User: The target is a RES domain-containing protein from Bacteroidota.

Target sequence: MLVYRICLAKYADDLFASGYRARWNFKDQFVIYTAATRALACLENVVHRSGEGLTDQFRVLVIEVPDDVLIEEISPAQLPADWEKASRYAVCQPLGDAWYRRRSSAVLRVPSSIVPQEFNYILHSRHPDFKRIRIVAREEFRFDSRIKAQDVG

Starting minibinder: DRGERERERLTREDFLTDLPRFTREAPSAIRAEALARFRELRREAQTANLRDLGQAEDLGLAIAMAERRFRRSLQ

Folding the sequences together gives this model.
């Protein structure tokens, strides 16, 4: 199946894991966030970047996850009602941490906090099957200039 | 002392810009210092009060890319 990540053009040559803390991981956990669609990948960047941060050159990484790579899931039913709030990382991070430390799969499917009916796919850069996950295309991408137009001076 | 000057040459800017040169000329002690510097840079990225979470991740990606290039040059 295909998953999508939007990143700055300078980081598009490979799959890099920042080790930066996020909703589903603690610091120094080397994971890569991808989305089910290009549109969801776009929204994920928009919510985390200022308007100035959206004016650079970006790429859509089209990433293939082979059909025989195991995908584990976190169901919305495992989460409290307000888990999608920006202040609620503390309820999500332990679930991702447990998955990361188990190393039982290279991919974790999670609900999107932006569009909860849709999914993001977290890649485990330290799992043996990660080497089978490949960038198959790098597409030029620019955020529409109307997005956060008031943030750009 | 020569060792002190070599340690000073591993500043963030010099390190990220001149990594290929460091890998070609590095004794094992400089390699260990480079790996420790990557860990320190990550710690700094986590504790920075960044207005933009995208910028915070981009700093982490820059460090990750530099470290991958460094480790590949050792093979």
């Amino acid at each position: 199946m295909l998953v999508y990540r939007i990143c700055l053009a300078k980081y598009a040559d490979d799959l890099f894991a920042s080790g930066y803390r996020a909703r589903w991981n603690f610091k120094d956990q080397f994971v890569i966030y991808t989305a089910a669609t290009r549109a969801l990948a776009c929204l994920e960047n928009v919510v985390h970047r200022s308007g100035e941060g959206l004016t650079d050159q970006f790429r859509v990484l089209v990433i293939e996850v082979p059909d025989d790579v195991l995908i584990e899931e976190i169901s919305p039913a495992q989460l409290p009602a307000d888990w999608e709030k920006a202040s609620r990382y503390a309820v999500c991070q332990p679930l991702g941490d447990a998955w990361y430390r188990r190393r039982s799969s290279a991919v974790l499917r999670v609900p999107s906090s932006i569009v909860p009916q849709e999914f993001n796919y977290i890649l485990h850069s330290r799992h043996p099957d990660f080497k089978r996950i490949r960038i198959v295309a790098r597409e030029e991408f620019r955020f529409d200039s109307r997005i956060k137009a008031q943030d750009v001076g | 002392d020569r060792g002190e000057r070599e340690r000073e040459r591993l500043t963030r800017e010099d390190f990220l810009t001149d990594l290929p040169r460091f890998t070609r000329e590095a004794p094992s002690a400089i390699r260990a210092e480079a790996l420790a510097r990557f860990r320190e840079l990550r710690r700094e990225a986590q504790t920075a009060n960044l207005r933009d979470l995208g910028q915070a991740e981009d700093l982490g990606l820059a460090i990750a890319m530099a470290e991958r290039r460094f480790r590949r040059s050792l093979q």

All structures and outcomes here are computed, and none comes from a binding measurement.

The first variant combines I30G and L53Q. Binder I30 has no stable contact, while L53 lies against target H48 and hydrogen-bonds to it backbone to backbone. What happens?

Model: Predicted binding is improved, and both mutations enter the parent sequence. Q53 still lies against H48 and, without that backbone bond, hydrogen-bonds to target Y89. G30 stays off the target. Glutamine's amide offers a polar contact that leucine cannot, which may explain the gain, though neither mutation is tested alone.

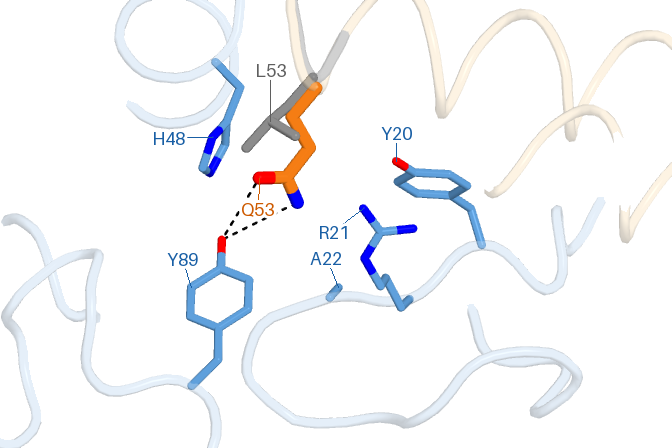
L53Q near target Y20, R21, H48 and Y89, with the old side chain gray, the new one orange and the target's residues blue. Only one of the repeated predictions is pictured each time, with dashes for its possible hydrogen bonds; some don't hold up in repeat predictions, and the text doesn't count them.

User: What about R51K with D58L? Binder R51 forms a salt bridge with target E52. D58 forms one with target R49 and rests against L8 and Y11.

Model: This is a large predicted loss, and the parent sequence stays. The binder has no reliable placement, so new contacts cannot be read. Lysine preserves a positive charge, whereas leucine removes the negative charge facing R49, making D58L the likelier cause.

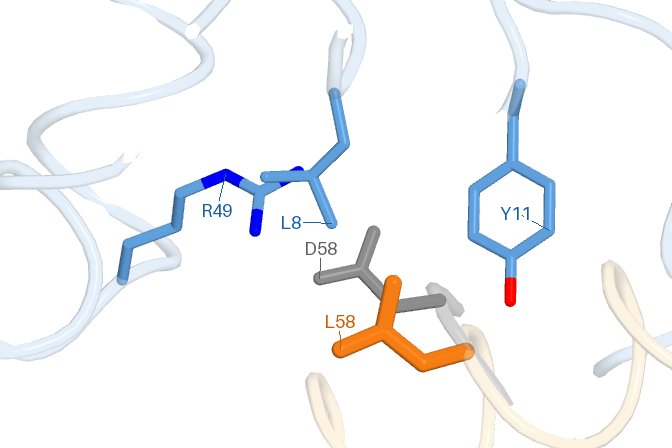
D58L with target L8, Y11 and R49.

User: And A56V with E57Q? Binder A56 sits against target Y20, and E57 pairs with target R5 and hydrogen-bonds to S18.

Model: The variant ranks far worse and is dropped. V56 still meets Y20, but Q57 holds no lasting contact, and binder Q53 loses its bond to Y89. Neutralizing the partner of R5 is a plausible cause, although valine's extra bulk could contribute.

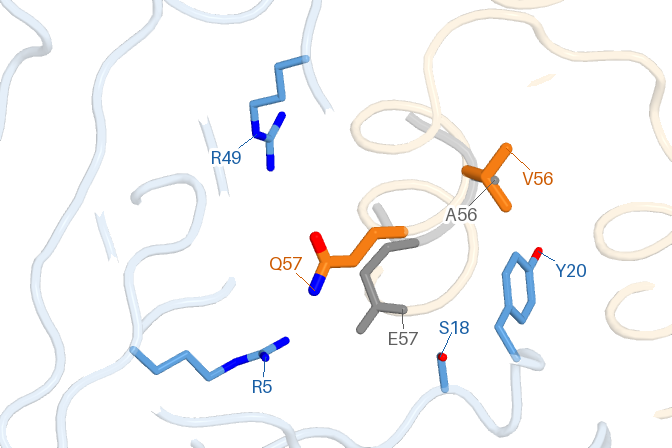
E57Q and A56V with target R5, S18, Y20 and R49.

User: How do L10R and A45V fare? Binder L10 makes no regular contact, and A45, in the second helix, only grazes target Y20.

Model: They give a predicted gain and both join the parent sequence. V45 now packs against Y20, while R10 stays off the target and binder Q46 loses a bond to the backbone of target R21. Valine probably fills space beside the aromatic ring, but the pairing leaves its share uncertain.

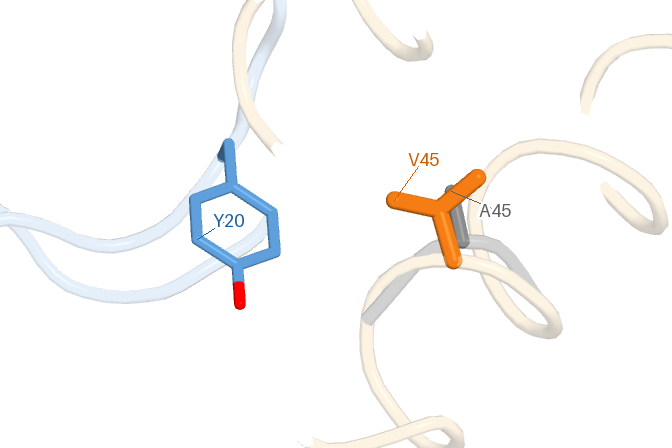
A45V beside target Y20.

User: Next is G60T. This glycine in the binder's third helix just brushes target S18.

Model: Predicted binding is reduced, so G60 stays. T60 reaches target S18 and Y20, but other packing disappears: binder V45 from Y20, R42 from F30 and A62 from Y11. Despite some added contacts, the branched side chain seems to wedge apart surfaces that glycine lets approach closely.

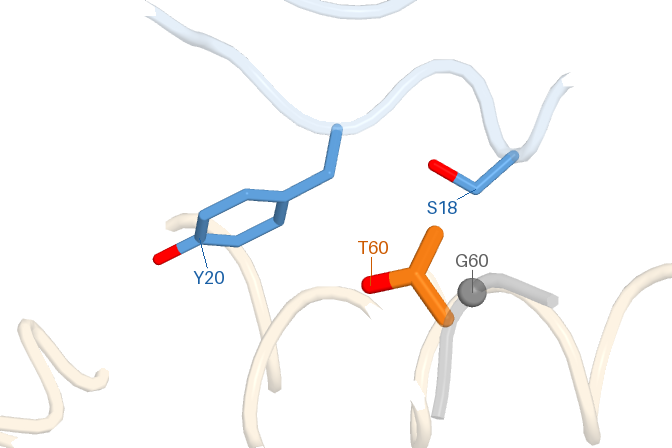
G60T with target S18 and Y20.

User: What does R7N do? R7, in the binder's first helix, has no stable target contact.

Model: Predicted binding is unchanged, and the mutation is not kept. N7 makes no contact either, so this charge appears dispensable.

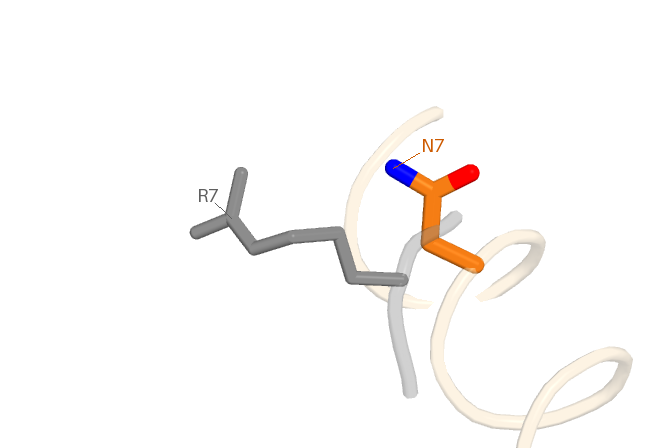
R7N, with no target residue near enough to draw.

User: And E4R, reversing a charge in the same helix? E4 does not engage the target.

Model: It ranks about the same, and E4 stays. R4 is also out of contact. Binder D52 picks up target H48 and E57 bonds to target S18, without evident benefit.

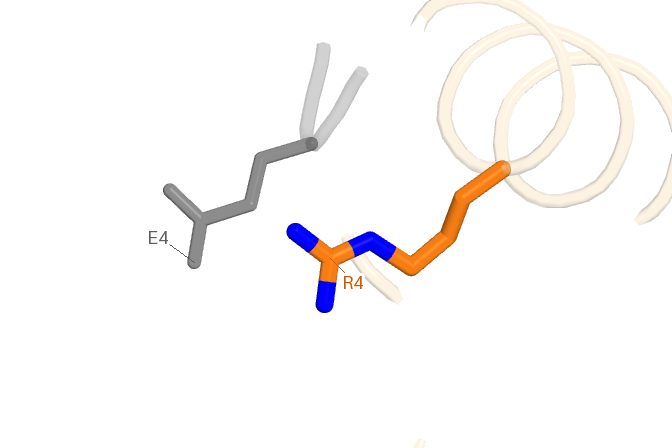
E4R, with the old binder overlaid on the new pose and no target residue close enough to show.

User: What about G3D? Binder G3 also lacks a regular contact.

Model: There is no appreciable predicted change, and the parent sequence stands. D3 finds no partner on the target.

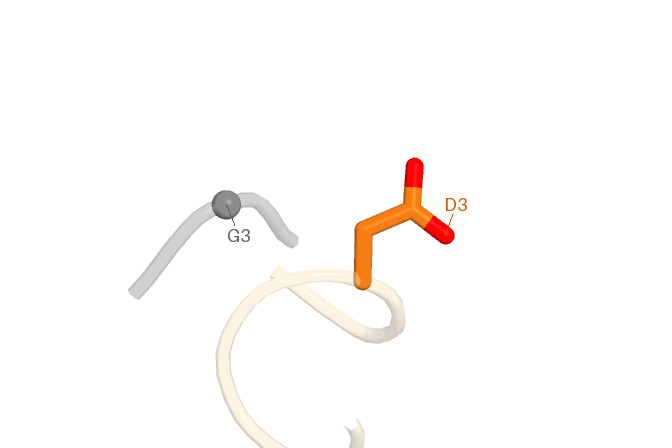
G3D, with the old binder overlaid on the new pose and no target residue within drawing range.

User: Now A64D, where the binder's alanine rests on target F16.

Model: The variant ranks level with the parent sequence and is not adopted. D64 keeps F16, touches target A17 and hydrogen-bonds to its backbone, and binder L61 also reaches A17. The cost of drawing a carboxylate out of water may cancel the new bond.

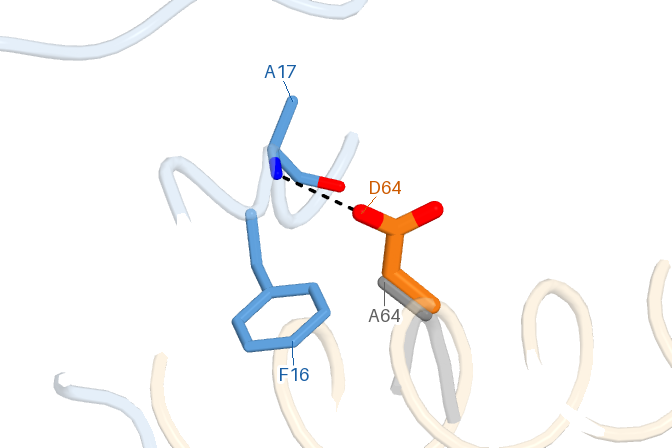
A64D with target F16 and A17.

User: How about E57L with L61M? Binder E57 pairs with target R5, and L61 nestles among target Y11, F16 and S18.

Model: This is a far poorer predicted binder, so it is discarded. L57 lies against target Y20 with no salt bridge, and M61 keeps Y11 and F16 but misses S18. Binder R42 trades target F30 for a salt bridge with D28. Hydrophobic contact seems a poor replacement for the charge at 57, though methionine may share the blame.

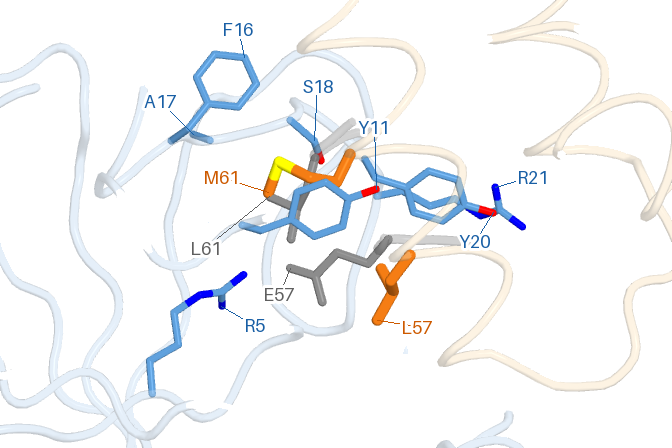
L61M and E57L with target R5, Y11, F16, S18 and Y20.

User: And A56D with L61F? Binder A56 touches target Y20, and L61 touches Y11, F16 and S18.

Model: Predicted binding is sharply reduced, and neither is kept. Both new residues retain those neighbors, but binder Q46 loses a bond to target R21, A62 leaves Y11, and R72 loses its salt bridge with D14. A charge against the Y20 ring or an oversized ring at 61 could each disturb the fit.

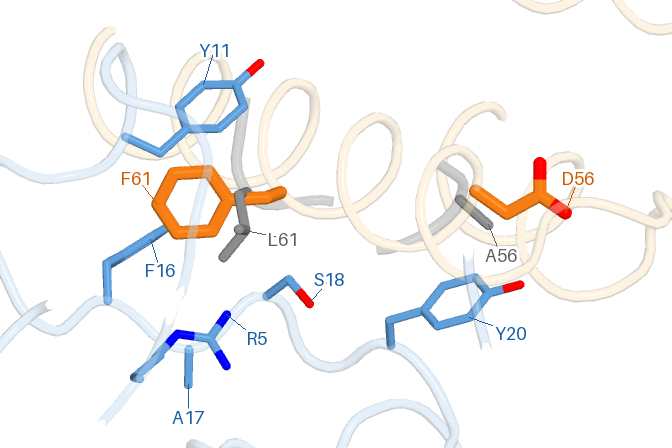
L61F and A56D with target Y11, F16, S18 and Y20.

User: What of Q55T? Binder Q55 only skims target S50.

Model: The ranking hardly moves, and Q55 stays. T55 has no lasting contact. Binder D52 loses a bond to S50, and the salt bridge from binder E57 to target R5 also lapses, a caution against explaining the losses at 57 by that bridge alone.

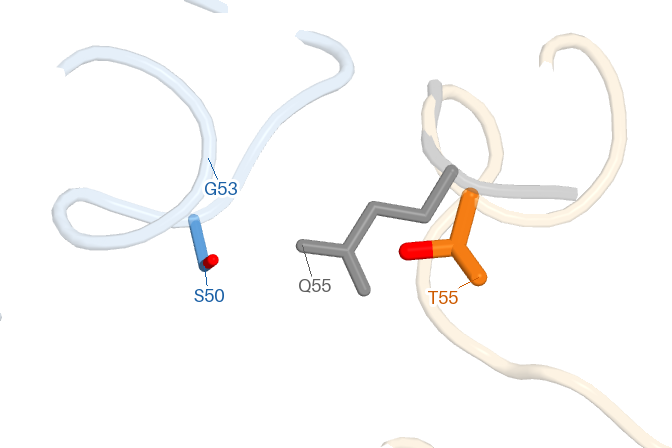
Q55T with target S50 and G53.

User: Next come R42K and D52Y. Binder R42 lies on target F30. D52, in a loop, touches target R49 and hydrogen-bonds to the side chain and backbone of S50.

Model: The result is a large predicted loss, leaving the parent sequence in place. K42 loses F30, Y52 lies against target H48, R49 and S50 without the hydrogen bonds, and the binder shifts. Tyrosine probably cannot reproduce aspartate's compact grip, while lysine lacks arginine's flat group for lying on a ring. Either could matter.

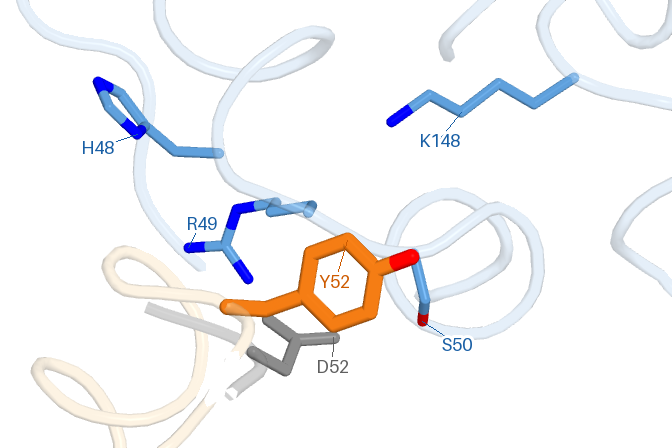
D52Y with target H48, R49, S50 and K148.

User: What about E57A with G60L? Binder E57 pairs with target R5, and G60 lightly touches S18.

Model: It ranks worse and is set aside. A57 touches target Y20 instead of R5, and L60 meets S18 and Y20. As with T60, binder V45 comes off Y20 and R42 off F30. The repeat suggests crowding at 60, possibly compounded by the missing charge.

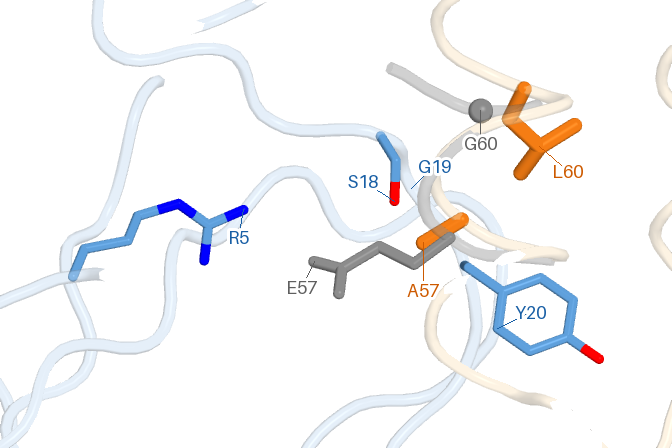
E57A and G60L with target R5, S18, G19 and Y20.

User: And Q53N with D58S? Here binder Q53 only grazes target Y20, R21 and H48, while D58 meets L8 and Y11 and pairs with R49.

Model: Predicted binding is greatly reduced, with no dependable pose, and both are dropped. Leucine and serine at 58 now both accompany this result, pointing to the missing carboxylate, although each comes with a second mutation.

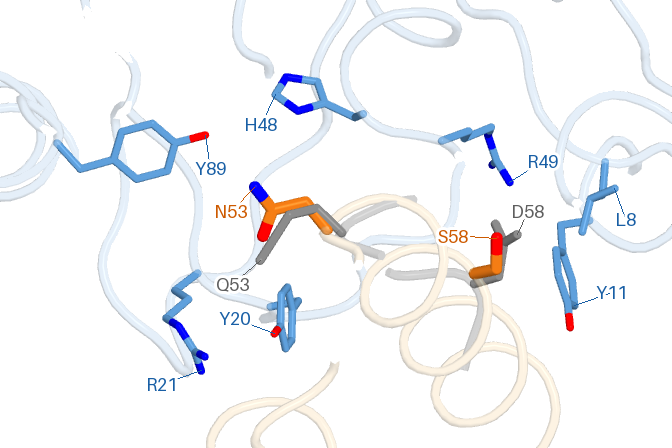
Q53N and D58S, overlaid on the parent sequence's pose, with target L8, Y11, H48, R49 and Y89.

User: How does P20R fare? Binder P20, in the first helix, has no stable target contact.

Model: It is a better predicted binder and becomes the parent sequence. Binder R20 makes no contact itself, but Q46 regains its bond to the backbone of target R21, D52 packs against target S50, and Q55 against target G53. Proline cannot donate a backbone hydrogen bond, so replacing it may steady the helix, an indirect effect the contacts cannot confirm.

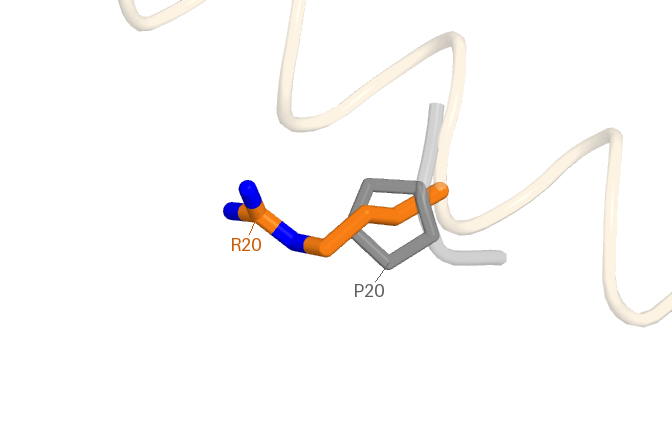
P20R, with no target residue close enough to draw.

User: What does G3D do in this parent sequence, where G3 still has no contact?

Model: Predicted binding is again unchanged, and G3 stays. D3 remains off the target, and binder E57 touches target Y20 to no clear effect.

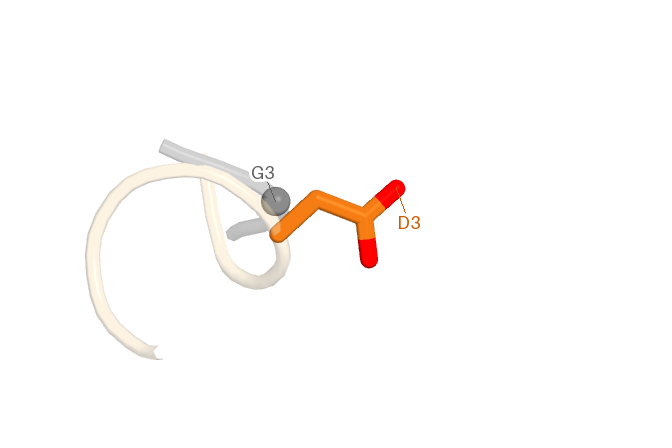
G3D, with no target residue near enough to show.

User: And R42V with L61M? Binder R42 rests on target F30, and L61 on Y11, F16 and S18.

Model: This is a predicted loss, so neither is adopted. M61 retains leucine's neighbors, but V42 loses F30. Nearby, binder V45 leaves target Y20, and Q46 and N49 lose bonds to target R21. Shortening 42 may loosen the second helix's hold, though methionine's part is unresolved.

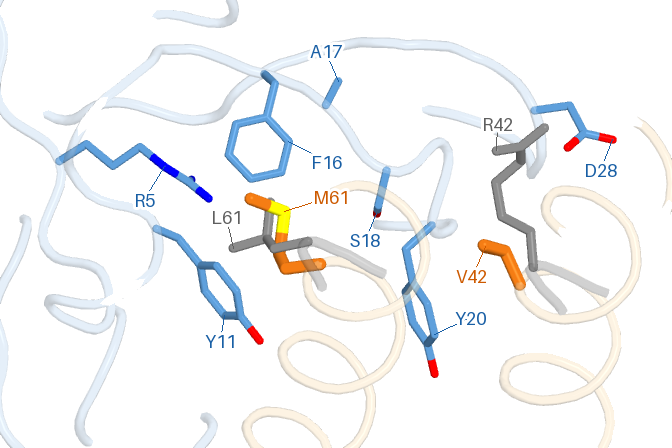
L61M and R42V with target Y11, F16, S18, Y20 and D28.

User: What about R7N with M65H? Binder R7 is out of contact, and M65 lies across target Y11 and F16.

Model: The variant ranks worse and is not kept. N7 remains out of contact and H65 touches the same rings, but binder Q46 loses a bond to target R21 and Q53 its backbone bond to H48. Since R7N alone is neutral in an earlier parent sequence, M65H is the likely cause. Rigid, polar histidine probably suits this aromatic patch less than flexible methionine.

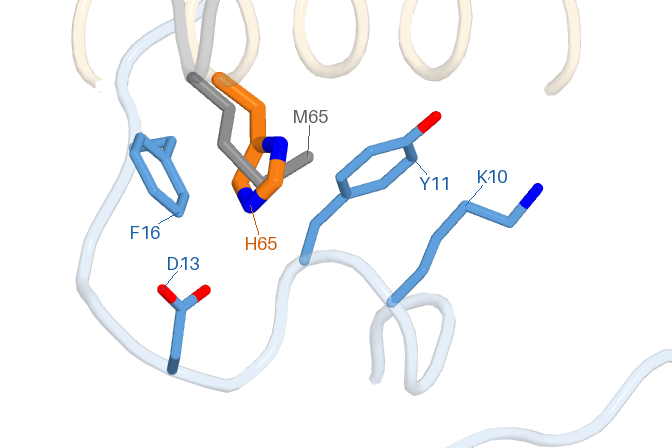
M65H with target K10, Y11, D13 and F16.

User: Which design ranks best overall?

Model: The one carrying L10R, P20R, I30G, A45V and L53Q, a large predicted gain over the start, with a confidently modelled interface.

Final sequence: DRGERERERRTREDFLTDLRRFTREAPSAGRAEALARFRELRREVQTANLRDQGQAEDLGLAIAMAERRFRRSLQ

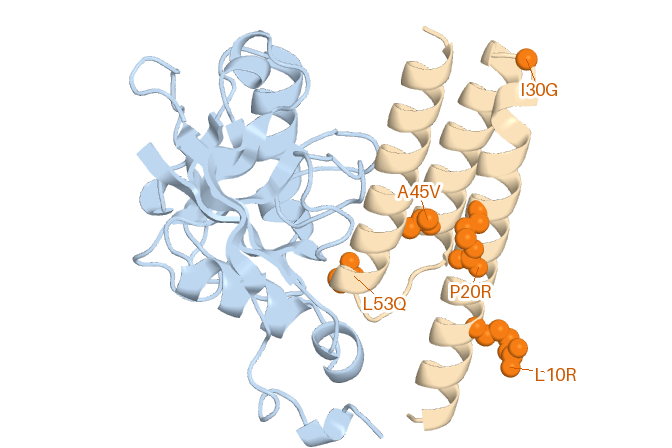
The final complex, with the target pale blue, the binder pale orange and side chains that differ from the start as orange spheres.

User: What does this target want from a binder?

Model: The predictions favor a close-fitting third helix with acids facing the target's arginines: D58 at R49 and E57 at R5. Hydrophobic L61 and M65 cover target Y11 and F16, and binder R68 pairs with target D14. Small residues suit the approach to target S18 and Y20, with glycine at 60 and probably alanine at 56.

Around that helix, the favored design has binder D52 hydrogen-bonding to target S50, and the backbones of Q53 and G54 bonding to target H48. Binder V45 packs against target Y20, R42 lies on F30, and polar Q46 and N49 bond to R21. Binder R9 and R12 also pair with target E52, though neither is varied.

The predictions argue most directly against threonine at 60 and for replacing the proline at 20. Evidence from paired mutations also discourages removing the acids at 52, 57 and 58, enlarging 56 or 60, replacing R42 or L61, and placing histidine at 65. The substitutions at 3, 4, 7, 55 and 64 make little predicted difference.